# A nanobody on the helix, loop and strand of ribosome-binding factor A

On bacterial ribosome-binding factor A, this nanobody covered one face of a helix, the loop following it, an exposed strand edge and a neighboring loop. Nonpolar side chains and open backbone groups lay there among lysines and arginines.

Target sequence: MARIRIGRLESELTKIITRTISAKLRDKNLAFITIRNLELSNDMSYAKIFYTFIGKMNKKNVQTALEKSSGVFKSEIAKAKFMRKIPNLIFQFDDISEKTRSLDDIFEKIHAEQDKNENT

Starting nanobody: EVQLLESGGGLVQAGDSLRLSCAASGRTRGIYIMGWFRQAPGKEREFVAAINLIGDITYYADSVKGRFTISRDNAKNTVYLQMNSLKPEDTAIYYCAAMQSAYSTSSNIVLRFDYWGQGTQVTVSS

Predicted starting complex, target first:
């Protein structure tokens, strides 16, 4: 069983989802969101896509817009022809509270520096 | 690599207008979001305004809404911040920033922007 294969598919899915948001979708509710993470299930039947946004955007409006755009995302995934079955897309707002933002920033700096050190 | 260079800062009086420019150069194709941030002495860097790649969708912090306008000229790779009805509390260093991709592992808005200018000082006297 190749965990490396799942990771490659997650990376490709992430690229397609982010490009579709920035280049294909013109919904005001989606103009300033950021994809934080994507987790593909082991059987590839679904992908959880974690997102956040800039400022005080309405979570319900953003969530609804993402769900309504699911067909556009799936169409773009299909065009890339790297998966036979297109997973269901489950969008999840990152529920990290405002109080823990600074801790998350510290962890991300540490991980970014570890990744650079590993690559050298 | 994207380089950002702000200009247009200065000293003005309350009620005045000022226009900041941010010239982008380098590998600017596909930049997702351009934005303006500001940092007053002793305060955290705060978001001011953002504009999408095409330039038709904008977003503003509540503190500047209705007074500031972000726009861009894609032919010149330049983003502008028109600041009207300036107040002393608008005094800050203003930074231009660019977000390359709609992907980031950070929940902090500042860390999601990949490229930053050196900043331009805006001082509003009463």
């Amino acid at each position: 069983m190749a965990r490396i294969r799942i990771g490659r598919l997650e990376s490709e899915l992430t690229k397609i989802i982010t490009r579709t948001i920035s280049a294909k979708l013109r919904d005001k509710n989606l103009a300033f969101i950021t994809i934080r993470n994507l987790e593909l299930s082991n059987d590839m039947s679904y992908a959880k896509i974690f997102y956040t946004f800039i400022g005080k955007m309405n979570k319900k409006n953003v969530q609804t817009a993402l769900e309504k755009s699911s067909g556009v995302f799936k169409s773009e995934i299909a065009k890339a022809k790297f998966m036979r079955k297109i997973p269901n897309l489950i969008f999840q707002f990152d529920d990290i509270s405002e109080k823990t933002r600074s801790l998350d920033d510290i962890f991300e700096k540490i991980h970014a520096e570890q990744d650079k050190n590993e690559n050298t | 690599e994207v380089q950002l260079l702000e200009s247009g800062g200065g000293l003005v009086q309350a009620g005045d207008s000022l226009r900041l420019s941010c010239a982008a150069s380098g590998r600017t194709r596909g930049i997702y979001i351009m934005g303006w941030f500001r940092q007053a002495p002793g305060k955290e860097r705060e978001f001011v305004a953002a504009i999408n790649l095409i330039g038709d969708i904008t977003y503003y912090a509540d503190s500047v809404k209705g007074r500031f306008t972000i726009s861009r000229d894609n032919a010149k790779n330049t983003v502008y911040l028109q600041m009207n009805s300036l107040k002393p509390e608008d005094t800050a260093i203003y930074y231009c920033a660019a977000m390359q991709s709609a992907y980031s592992t950070s929940s902090n808005i500042v860390l999601r922007f990949d490229y930053w200018g050196q900043g331009t000082q805006v001082t509003v006297s009463s």

All structures and binding outcomes here were computed, and none was measured. Numbering runs sequentially along each chain, without an antibody scheme. Each round edited the template, meaning the best design up to that point.

## The strand face and the loop at target R26

Round 1 changed I to R at position 54 in CDR2 and R to F at position 112 in CDR3. The isoleucine had rested on target R26, the arginine on target T34. The binder was predicted to hold on more tightly, and became the template. F112 spread across target T34, T52, I54 and I96, a largely nonpolar patch suited to a ring. That burial may have outweighed placing R54 near the like charge of target R26, though neither edit was tested alone.

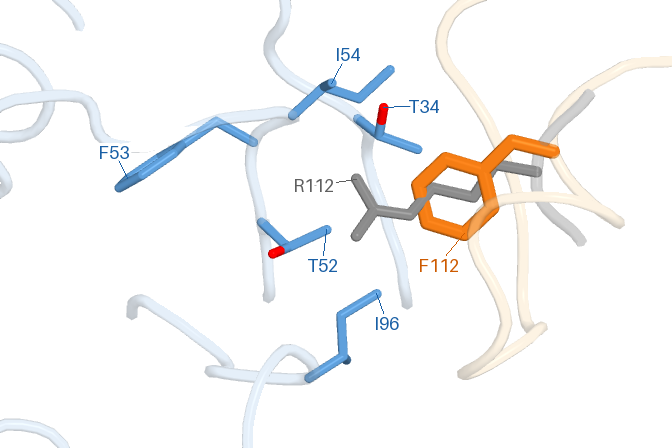
R to F at position 112 near target T34, T52, I54 and I96, with the old side chain gray, the new one orange and target residues blue. The close-ups each come from a single predicted structure, whose polar contacts are dashed; only those that persist from model to model count as bonds in the text.

Round 2 changed Y to K at position 32 in CDR1 and T to R at position 105 in CDR3. The tyrosine had packed against target I21, S22 and I33 and hydrogen-bonded to the backbone of A31 and I33; the threonine's backbone had bonded to target R36. The binding outlook was strongly negative. No reliable pose emerged, but lost ring packing and added positive charge near target R36 were plausible causes.

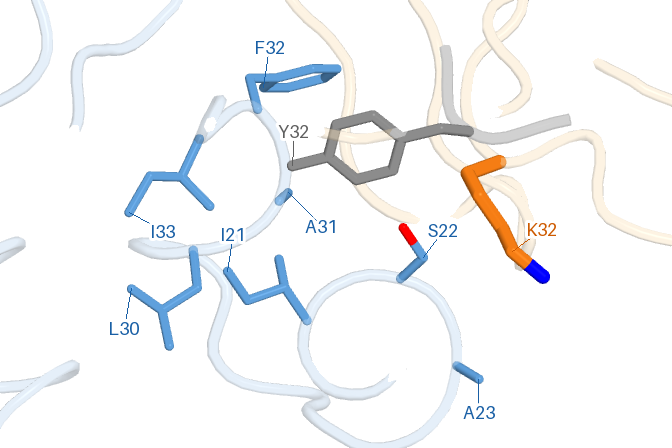
Y to K at position 32, beside target I21, S22, A31 and I33.

Round 3 changed A to N at position 50, which had grazed target F32, and R to K at position 54, near target R26. Predicted binding deteriorated sharply, and the complex could not be modelled confidently. Since lysine preserved the charge, crowding by asparagine was a possible, unproven cause.

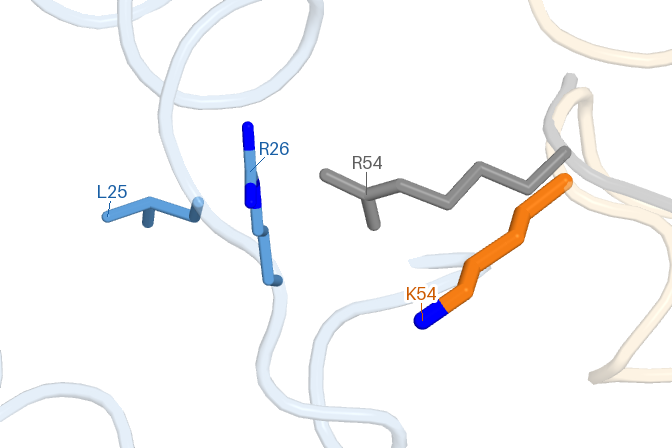
R to K at position 54, laid onto the earlier pose near target L25 and R26.

Round 4 changed R to P at position 54, again beside target R26, and M to F at position 99 in CDR3, which had leaned on target T34. A far looser hold was predicted, with no dependable pose. Proline may have distorted CDR2, or the rigid ring may have fitted poorly where methionine could bend.

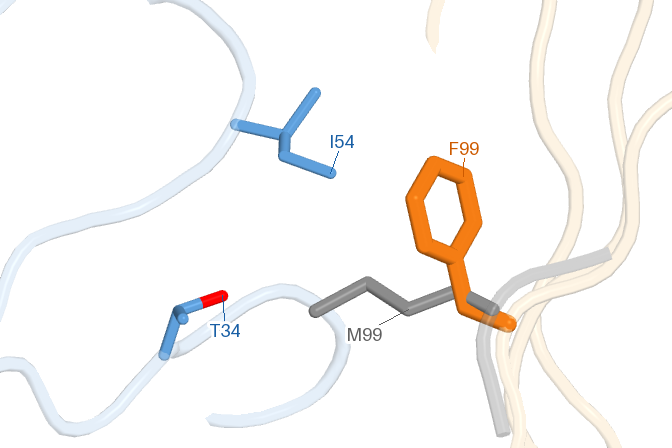
M to F at position 99, laid onto the earlier pose near target T34 and I54.

## The helix and the strand edge

Round 5 changed Y to R at positions 32 and 59. The first tyrosine had sat against target I21, S22 and I33, the second, in CDR2, against target F32 and G55. The outlook for binding was very poor. R32 kept the hydrogen bonds to the target backbone but packed only on S22, while R59 touched target F32 and M57. Trading rings for charges on a lysine-rich surface probably cost more than those bonds could repay.

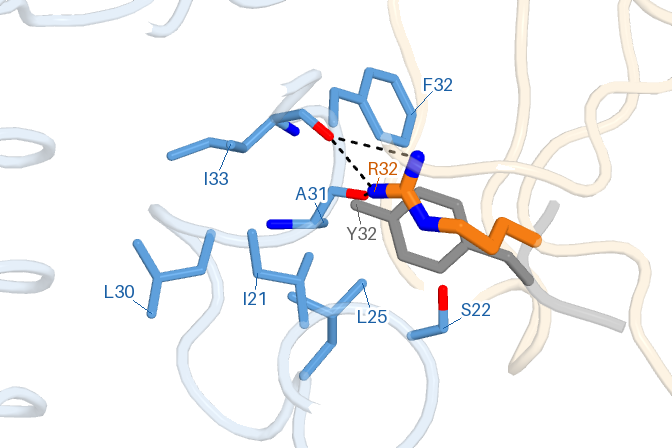
Y to R at position 32, near target I21, S22, A31 and I33.

Round 6 changed A to P at position 102 in CDR3 and F to Y at position 112. The alanine had touched target I21 and paired backbones with I35; the phenylalanine had covered the patch around target T34. Predicted binding held steady, and the template stayed. P102 added target T18, while Y112 lost target T52 and I96, so a gain and a loss may have cancelled.

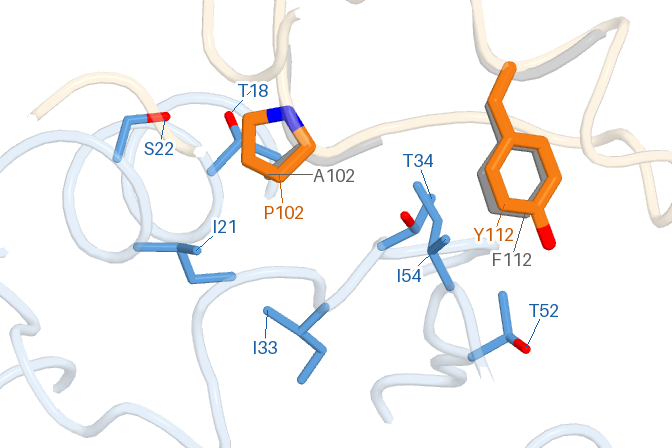
A to P at position 102 and F to Y at position 112, with the old binder laid onto the new pose near target T18, I21, T34 and I54.

Round 7 paired A to P at position 102, by target I21 and I35, with T to P at position 105, whose backbone had bonded to target R36. A tighter hold was predicted, and both prolines entered the template. P102 reached target T18, I21 and S22, and both backbone bonds survived. Proline can accept a hydrogen bond while restricting its own backbone, so the pair may have steadied CDR3 along the strand.

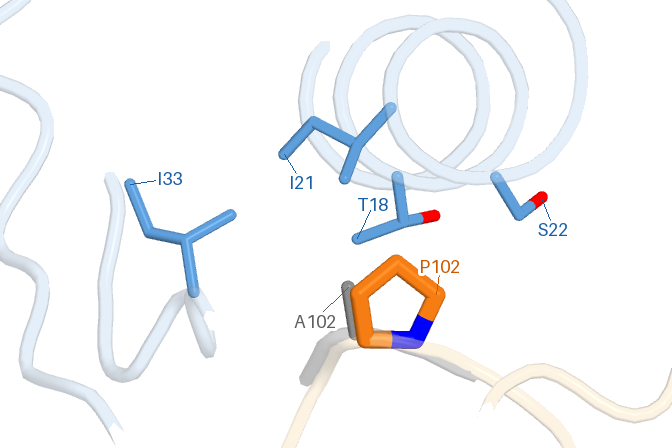
A to P at position 102, with the old binder laid onto the new pose near target T18, I21 and S22.

Round 8 changed Y to M at position 103, which had packed on target T14 and I35, and S to A at position 106, which had brushed target R36. The binding outlook was negative. M103 kept the same partners and A106 made a backbone bond to target R36, but P102 lost target S22. These small changes did not clearly explain the decline.

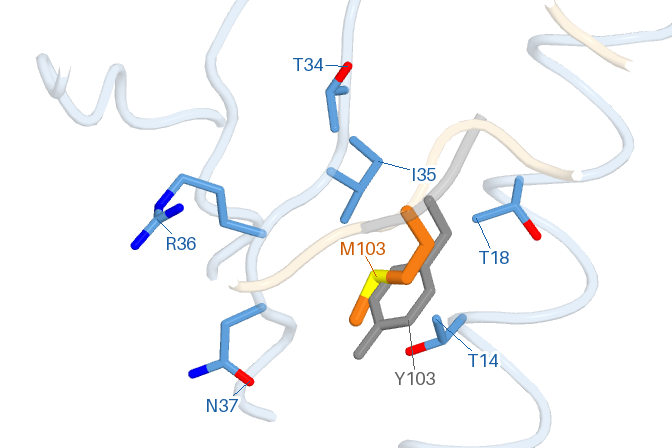
Y to M at position 103, near target T14, T18 and I35.

## Around target A31, F32 and T34

Round 9 changed Y to F at position 32 and I to S at position 57 in CDR2. The tyrosine had met target I21, S22 and the backbone of A31 and I33; the isoleucine had covered target K28, A31 and F32. Predicted binding was about level with the template. The new ring kept its helix contacts but lost the hydrogen bonds, and S57 touched only target F32. Binder N52 and R54 gained bonds to the backbone of target A31 and A23, respectively, perhaps compensating.

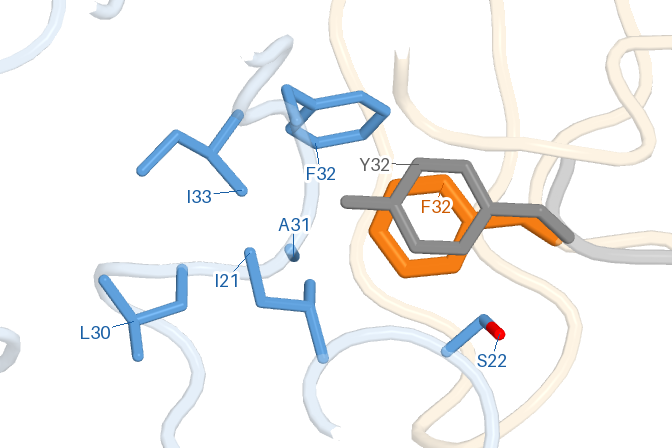
Y to F at position 32, near target I21, S22, A31 and I33.

Round 10 combined I to S at position 57, on target K28, A31 and F32, with M to R at position 99, on target T34. The binder was predicted to hold on much more loosely. The pose shifted, S57 kept only target F32, and R99 found no stable partner. Binder Y32 and P102 both left target S22, suggesting that an unsatisfied arginine had unsettled the fit.

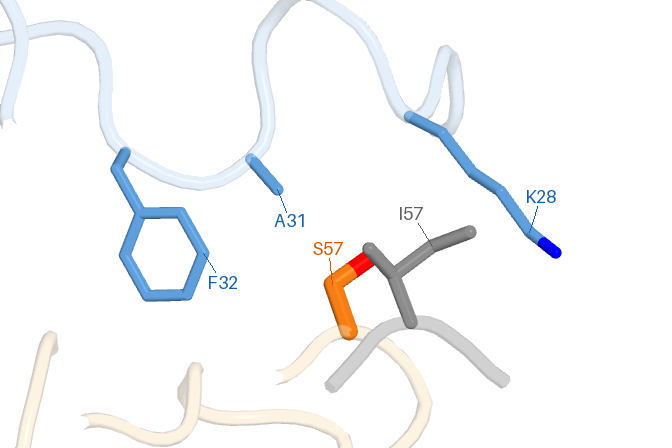
I to S at position 57, beside target K28, A31 and F32.

Round 11 changed G to L at position 55 in CDR2, previously without lasting target contact, and M to R at position 99, on target T34. The binding outlook was neutral, leaving the template unchanged. In a shifted pose, L55 packed on target R26 and A31, and R99 hydrogen-bonded to target T34 and the I33 backbone. These gains may have offset binder Y32 losing target I21 and its hydrogen bonds.

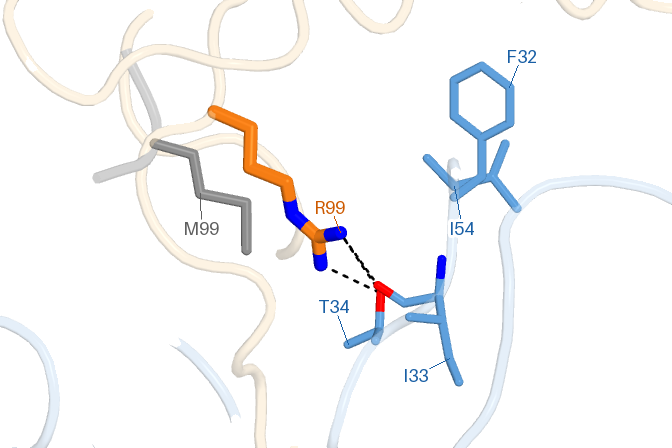
M to R at position 99, near target F32, I33 and T34.

## The rim and the helix face

Round 12 changed I to D at position 51 in CDR2, scarcely touching target F32, and L to I at position 111 in CDR3, against target E108. Predicted binding deteriorated. D51 remained marginal and I111 had no steady contact. Besides that lost packing, a charge at a position that usually faces the nanobody's core may have destabilized CDR2.

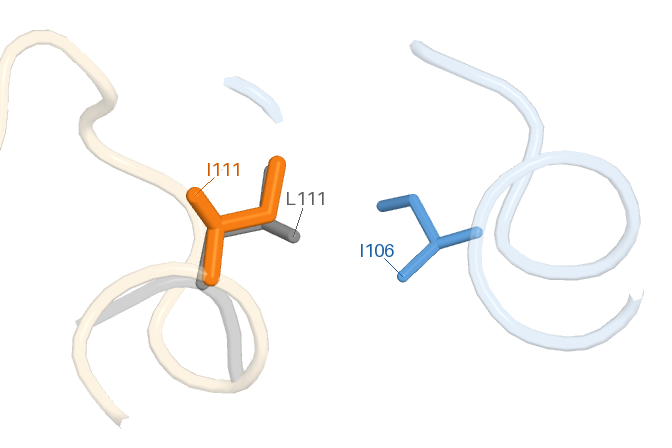
L to I at position 111, with the old binder laid onto the new pose near target I106.

Round 13 changed I to L at position 33 in CDR1, against target F32, and P to V at position 102, against target T18, I21, S22 and the I35 backbone. The predicted hold was far weaker, and no trustworthy pose remained. Both edits kept nonpolar character, suggesting that shape mattered at one or both sites.

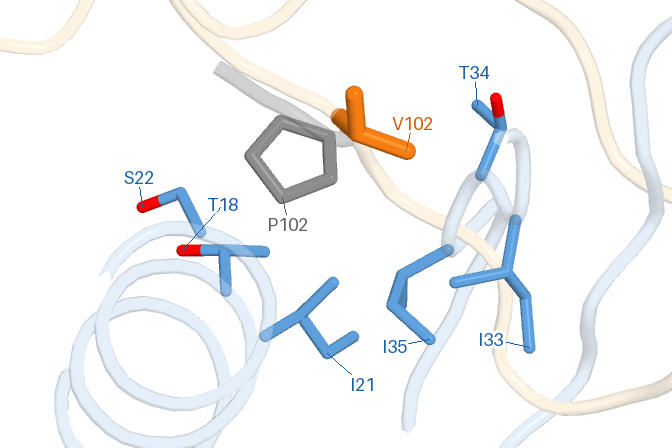
P to V at position 102, laid onto the earlier pose near target T18, I21, S22 and I35.

## The loop at target K28 and the CDR3 flank

Round 14 changed I to F at position 57, over target K28, A31 and F32, and Y to E at position 103, on target T14 and I35. The binding outlook was strongly unfavorable. F57 added target R26 and D27, but the pose shifted, E103 merely skimmed target S11 and K15, and binder Y32 and P102 lost target I21. Weaker helix packing probably outweighed the broader loop contact.

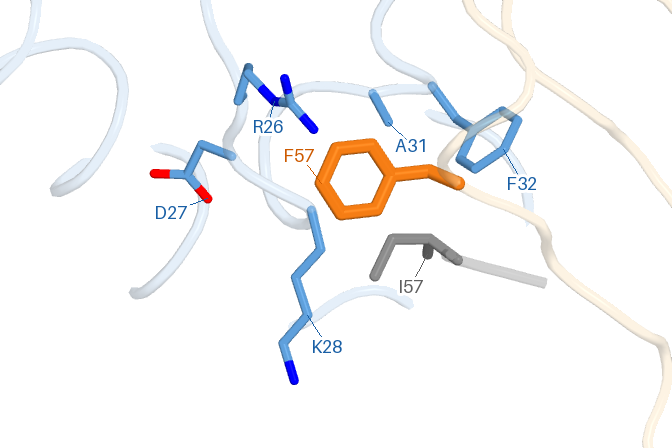
I to F at position 57, near target R26, D27, K28, A31 and F32.

Round 15 changed I to Y at position 57, on target K28, A31 and F32, and S to E at position 107 in CDR3, which had hydrogen-bonded to target D104. Predicted binding held steady, and neither edit was kept. Y57 retained the same partners, while E107 exchanged the bond for packing on target I96 and T100. A ring evidently fitted at 57 without obvious benefit.

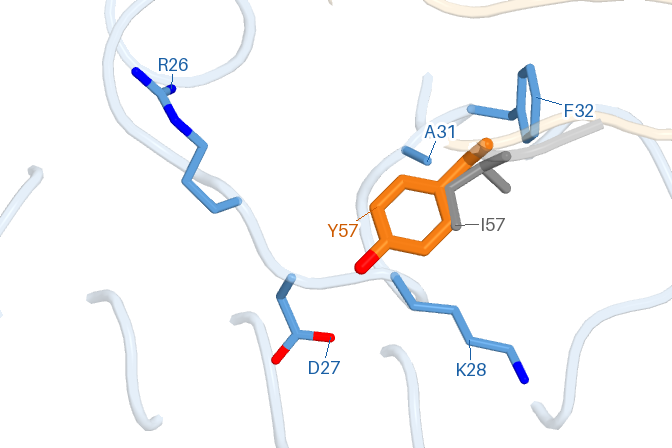
I to Y at position 57, near target K28, A31 and F32.

Round 16 changed I to S at position 57, on those same loop residues, and I to V at position 109 in CDR3, on target I54. The binder was predicted to hold on more tightly and became the template. V109 kept its partner and S57 touched only target F32, while binder N52 packed on target A31 and F32 and bonded to the A31 backbone. N52 gained contacts in every round with S57, suggesting that serine made room for it, although the outcome varied with the accompanying edit.

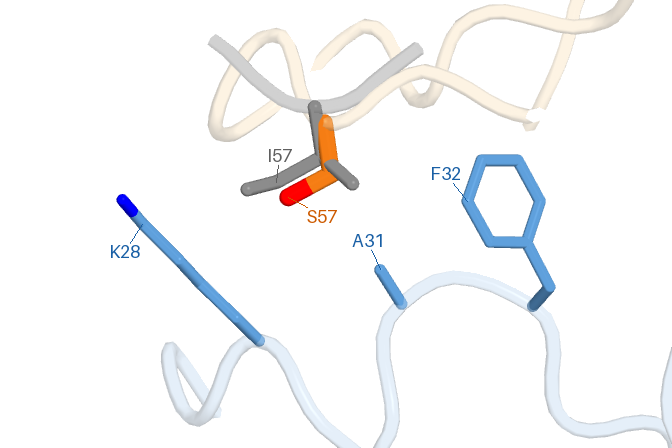
I to S at position 57, next to target K28, A31 and F32.

## What the surface asked of a binder

The round 16 design was the best overall, with a confidently modelled interface and far better predicted binding than the start. It carried R54, S57, P102, P105, V109 and F112.

Final nanobody: EVQLLESGGGLVQAGDSLRLSCAASGRTRGIYIMGWFRQAPGKEREFVAAINLRGDSTYYADSVKGRFTISRDNAKNTVYLQMNSLKPEDTAIYYCAAMQSPYSPSSNVVLFFDYWGQGTQVTVSS

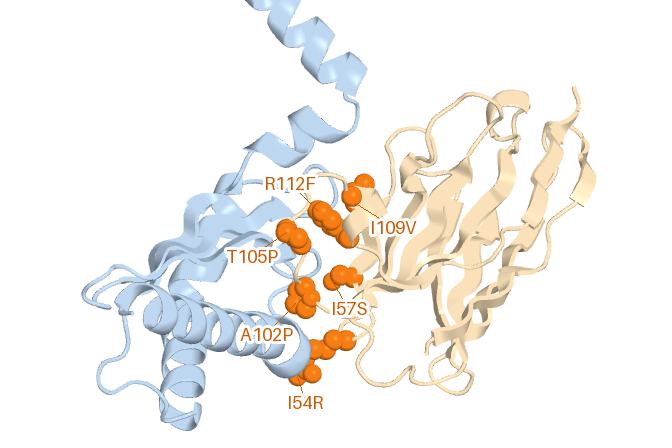
The whole final complex, with the target pale blue, the binder pale orange and side chains differing from the start as orange spheres.

The predictions favored an aromatic residue at binder position 32 against target I21 and S22, with tyrosine also bonding to the loop backbone. They favored prolines at 102 and 105, with CDR3 backbone bonds to target I35 and R36, and tyrosine at 103 on the helix. Binder I33, A50 and Y59 surrounded target F32, where a small residue at 57 seemed to admit N52. Binder F47, V109, F112 and F113 gave target I54 nonpolar cover, and binder D62 formed a salt bridge with target K56.

The predictions disfavored designs that replaced the tyrosines at 32, 59 or 103 with charges, left an arginine unpartnered at 99, or reshaped the close packing at 33, 50 or 102 with leucine, asparagine or valine. Because edits came in pairs, these preferences were inferences from combinations.